The target is cytoplasmic dynein light chain 1 from the yeast Debaryomyces hansenii, and the binder is a 124-residue nanobody.

Target sequence: MSEKEQEPILKASDLPEEMQTRIFELSNEAVSNYKIEKDIATYLKKELDQLYGATWHVIVGKSFGSYVTHEQGFFTYFYIGQLAFLIFKSG

Starting nanobody: EVQLLESGGGEVQPGGSLRLSCAASGFPFSINSMSWYRQAPGKQREWVSTIRYSGRTYYAESVKGRFTISRDNAKNTLYLQMSSLRAEDTAVYYCAKIEAGSRSYDDESDVDYWGQGTLVTVKP

Folding the sequences together gives this model.
């Protein structure tokens, strides 16, 4: 049984494929290690700033509306299970 | 249109080796997990191996140590390197795409697209 990893459902992205794959990996790691949505978002934000430079923004939750401005090529929105991930660079 | 086209099947002696290929098109290959399944004559189709989009691999116990799954994202191609082949490995081998949202790496019900299959025959 592989309940620690779930196939993501990509909703929207303008990331390069290699970056999208890496973000999926980090997100699965985050959900396996943290239960609180804020902790998941904190982990991802810190990792992405380190890997790809500042400034990343991460929203994780089951239900939210959003409207954001982002740098071209630095936006992704996807689900792992019931959790939605909105991740982008701005600033 | 999603297409999965297997090749590389054939006849081989016990202890021999074969490499199967699956050319994929019609979907973003690099962010999708892929599997190999096989079906021996008169038997149900069974899971052989999975490679996640991350590169993480899983194998059925019956093939562990003998088979290696790999992928080349630049060529949109999935591979299965088979070695130390045995008579019980004789089957039609299928390339499979795992559907988005799946929690499983070895459940046939989570496959959304199948290839046509390629026959591997290991002589008795």

The site spans the target's acidic N-terminal loop (M1, E3, E5, Q6, E7, P8), a strand (I9, L10) and a helical surface (E17, Q20, T21, F24, E25, N28). Residues are numbered sequentially along each chain, without an antibody scheme. All structures and binding outcomes here are computed, not measured. Each candidate mutates the best nanobody so far, called the parent sequence.

The first candidate carries A100->Q in CDR3, where alanine rests against target I9. The model says this leaves the interface about as strong, so the parent sequence stays. Glutamine keeps that contact and hydrogen-bonds to the backbone of target L10, but binder S33 loses a backbone hydrogen bond to target E7. Gains and losses may cancel.

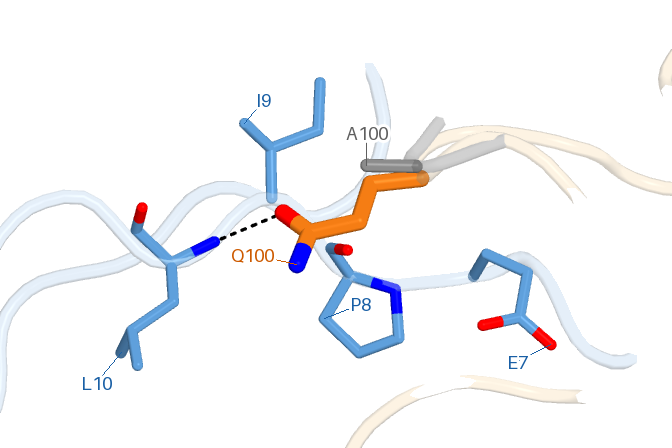
A100->Q beside target E7, P8, I9 and L10, with the old side chain gray, the new one orange and target residues blue. Throughout, dashed lines are the polar contacts of just the one model drawn; only those that persist from model to model count as bonds in the text.

Next come R52->H, Y58->H and R103->L. In CDR2, R52 forms salt bridges with target E5 and E7, and Y58 grazes E5; in CDR3, R103 hydrogen-bonds to target Q6. Predicted binding trails the parent sequence badly, and the mutations are dropped. The nanobody cannot be placed reliably. Lost charge pairing at position 52 is a reasonable suspect, though no mutation is isolated.

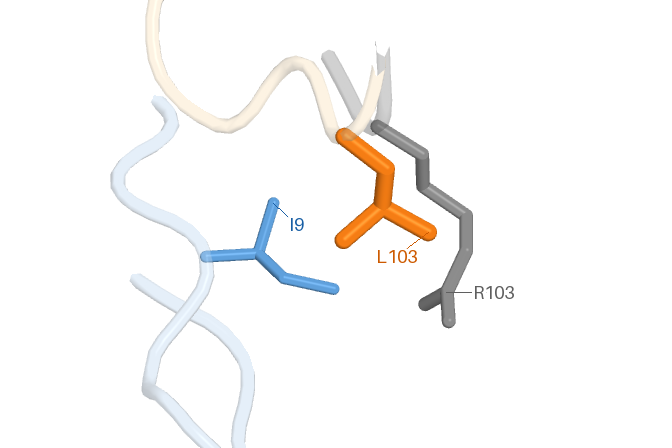
R103->L near target I9, with the parent overlaid on the new pose.

S54->K replaces a small CDR2 residue lying against target E25. The modelled interface is plausibly far less stable, and serine stays. No dependable pose emerges. Lysine might seem suited to an acidic neighbor, but its long side chain may not fit here.

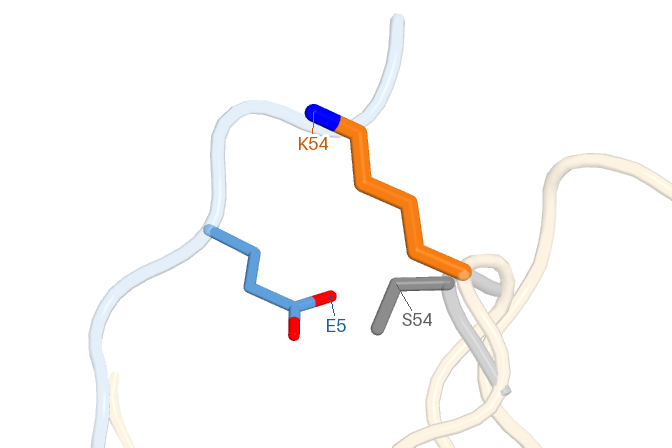
S54->K near target E5, with the parent overlaid on the new pose.

Three mutations are made together: I31->N, S102->R and R103->I. CDR1's I31 nestles against target L10, Q20 and F24, S102 pairs backbone to backbone with target E7, and R103 engages target Q6. The predicted outcome is a steep decline, and none is kept. With no trustworthy pose, we can only suspect that polar asparagine is a poor partner for the hydrophobic patch.

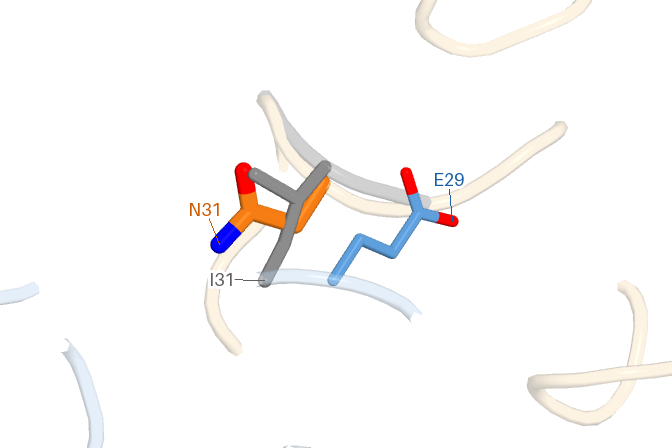
I31->N near target E29, with the parent overlaid on the new pose.

Another candidate combines Y53->H, Y58->N and A100->K. CDR2's Y53 lies against target P8 and F24 and hydrogen-bonds to N28; Y58 brushes target E5, and A100 meets target I9. The model says the set greatly weakens the interface, so it is discarded. The binding geometry is uncertain, but shrinking the ring at position 53 could contribute.

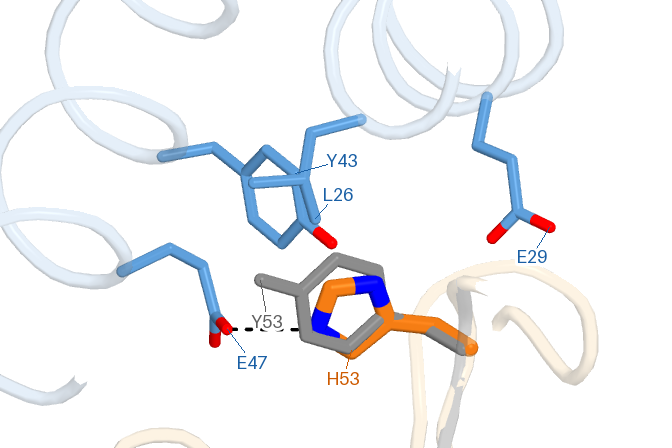
Y53->H near target L26, E29, Y43 and E47, with the parent overlaid on the new pose.

R52->N, R56->H and S102->Y alter both CDR2 arginines that pair with target E5, plus the serine whose backbone meets target E7. Computed binding falls far behind the parent sequence, which stands. No reliable arrangement is found, perhaps because the acidic loop has lost its positive partners.

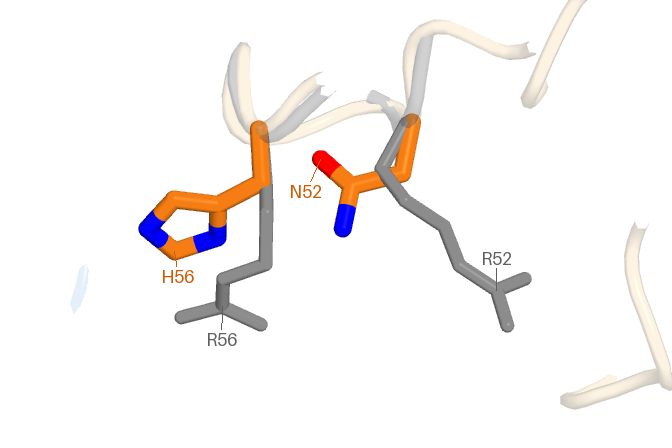
R52->N and R56->H, with the parent overlaid on the new pose.

R52->H, R56->Y and R103->Y put rings in place of arginines that between them contact target E5, Q6 and E7. The resulting interface is expected to be much less stable, and the arginines remain. There is no credible pose to inspect, but these largely neutral rings presumably cannot replace salt bridges.

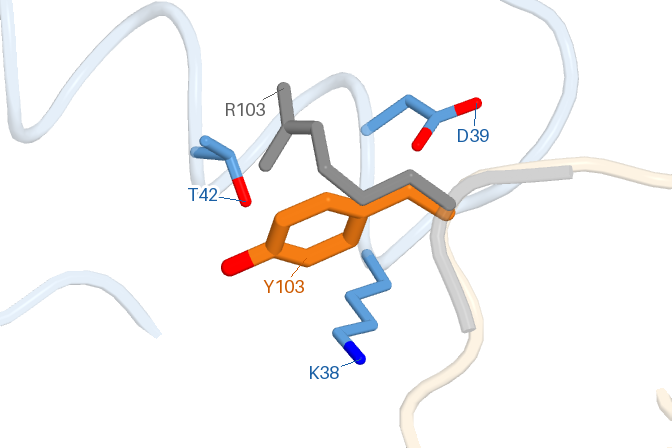
R103->Y near target K38, D39 and T42, with the parent overlaid on the new pose.

A single mutation, S102->A, is made where the CDR3 backbone pairs with target E7. The predicted outcome is an improvement, and this becomes the parent sequence. Alanine keeps the backbone hydrogen bond and now also presses against E7, while binder R56 and Y58 reach target E3. The serine hydroxyl appears unnecessary, and removing it may let the loops settle together.

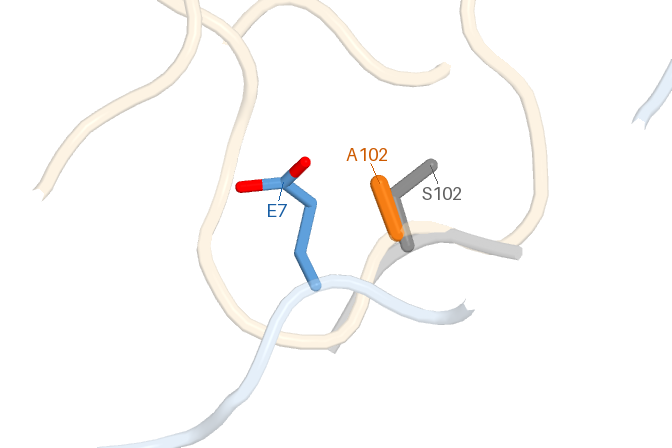
S102->A beside target E7.

D106->N neutralizes a CDR3 residue touching target M1. The model says interface strength is essentially unchanged, and the mutation is not adopted. Asparagine makes no lasting target contact, and contacts elsewhere are both gained and lost. The M1 contact probably contributes little.

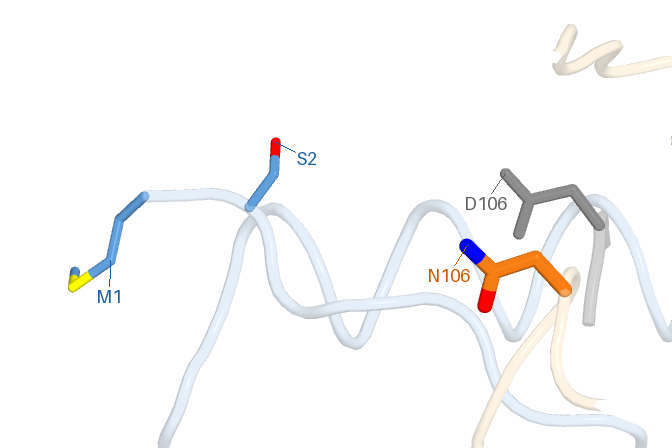
D106->N with target M1 and S2.

P28->T and N32->H change CDR1 residues with no persistent target contact, while R103->G removes a side chain resting on target Q6. Predicted binding slightly surpasses the parent sequence, and all three carry forward. T28 now leans on target E17, H32 grazes target E7, and G103 only skims target E5 and Q6. Credit cannot be divided, but R103 seems dispensable in this setting.

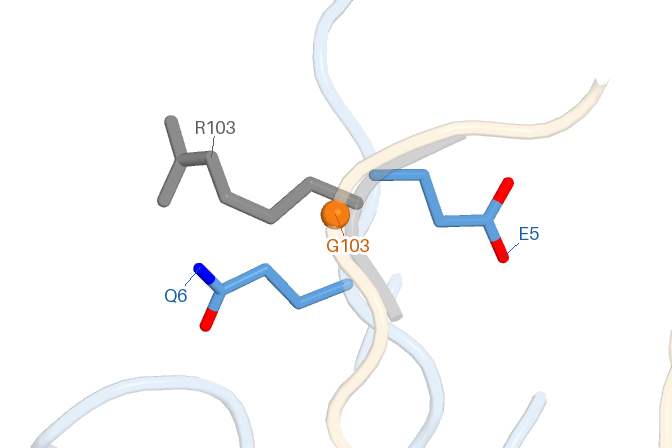
R103->G beside target E5 and Q6.

S54->H revisits a serine that now only brushes target E5 and E25. The modelled interface is plausibly more stable, so histidine enters the parent sequence. It lies against both glutamates and hydrogen-bonds to E5. A compact polar ring may fit where the long, charged lysine does not.

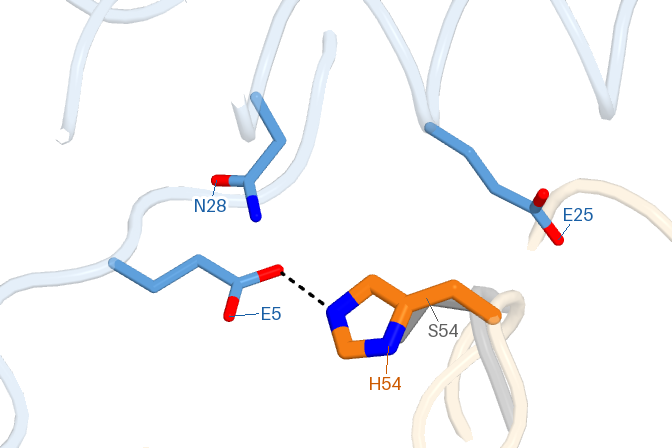
S54->H among target E5, E25 and N28.

The binder next receives I31->L, H54->S and V111->M. At this stage I31 contacts target F24, H54 spans target E5 and E25, and CDR3's V111 has no steady partner on the target. The computed outcome is an improvement, and all three are retained. L31 covers target Q20, T21 and F24, S54 keeps E25, and M111 still makes no steady contact. Binder Y53 and R56 gain bonds to target E5, perhaps compensating for the histidine. Broader packing by leucine is an attractive explanation, but it is not tested alone.

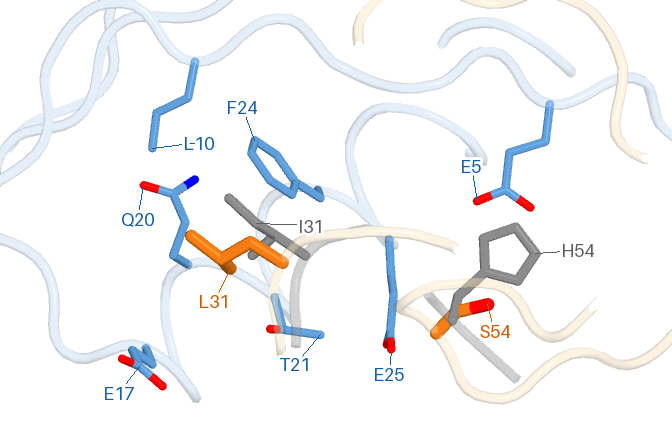
I31->L and H54->S with target E5, L10, E17, Q20, T21, F24 and E25.

E99->R reverses the charge of a CDR3 residue in glancing contact with target E7. The model says it weakens the interface, so glutamate stays. Arginine still only grazes E7, and binder Y53 loses its hydrogen bond to target E5 while other contacts appear. These shifts do not clearly explain the decline.

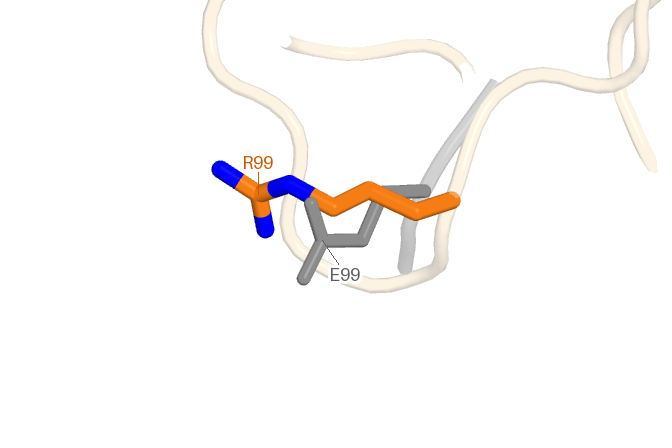
E99->R in the nanobody.

Y53->L replaces the tyrosine that rests on target P8 and F24 and hydrogen-bonds to E5 and N28. Predicted binding trails the parent sequence, and tyrosine is kept. Leucine preserves the hydrophobic contacts but loses both hydrogen bonds, suggesting that this position needs a polar tip as well as bulk.

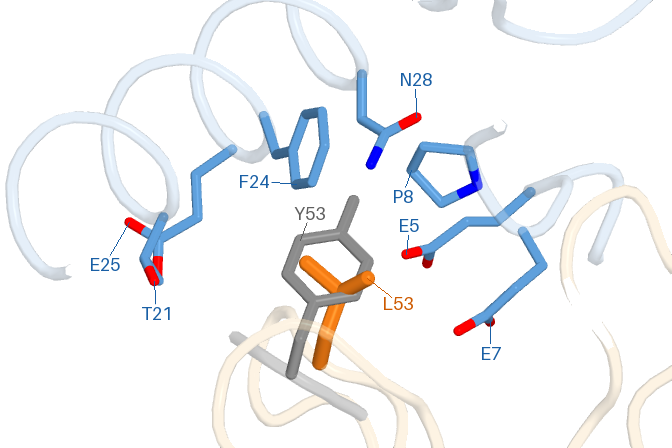
Y53->L among target E5, E7, P8, T21, F24, E25 and N28.

The best design overall carries P28->T, I31->L, N32->H, S102->A, R103->G and V111->M. It is predicted to bind far better than the starting nanobody, with moderate confidence in the modelled interface.

Final sequence: EVQLLESGGGEVQPGGSLRLSCAASGFTFSLHSMSWYRQAPGKQREWVSTIRYSGRTYYAESVKGRFTISRDNAKNTLYLQMSSLRAEDTAVYYCAKIEAGAGSYDDESDMDYWGQGTLVTVKP

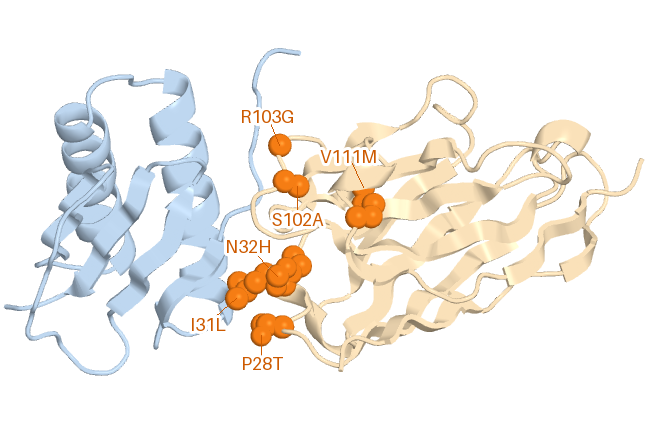
The final complex, with the target pale blue, the binder pale orange and side chains that differ from the start as orange spheres.

Against this target, the predictions favor arginines at binder positions 52 and 56 to pair with target E3, E5 and E7, although these are only ever replaced alongside other mutations. They favor tyrosine at 53, combining packing with hydrogen bonds, and a hydrophobic residue such as leucine at 31 against target F24. Small polar binder residues complete the surface: T28 and S30 meet target E17, and S33 meets target E7. In CDR3, small residues at 100 to 103 suit a loop that pairs through its backbone with target E7, while CDR2 position 54 accepts serine or histidine.

The predictions argue against removing the CDR2 arginines or trading Y53 for a purely hydrophobic side chain. They also discourage adding positive charge merely because the site is acidic, since lysine at 54 and arginine at 99 each lower expected binding.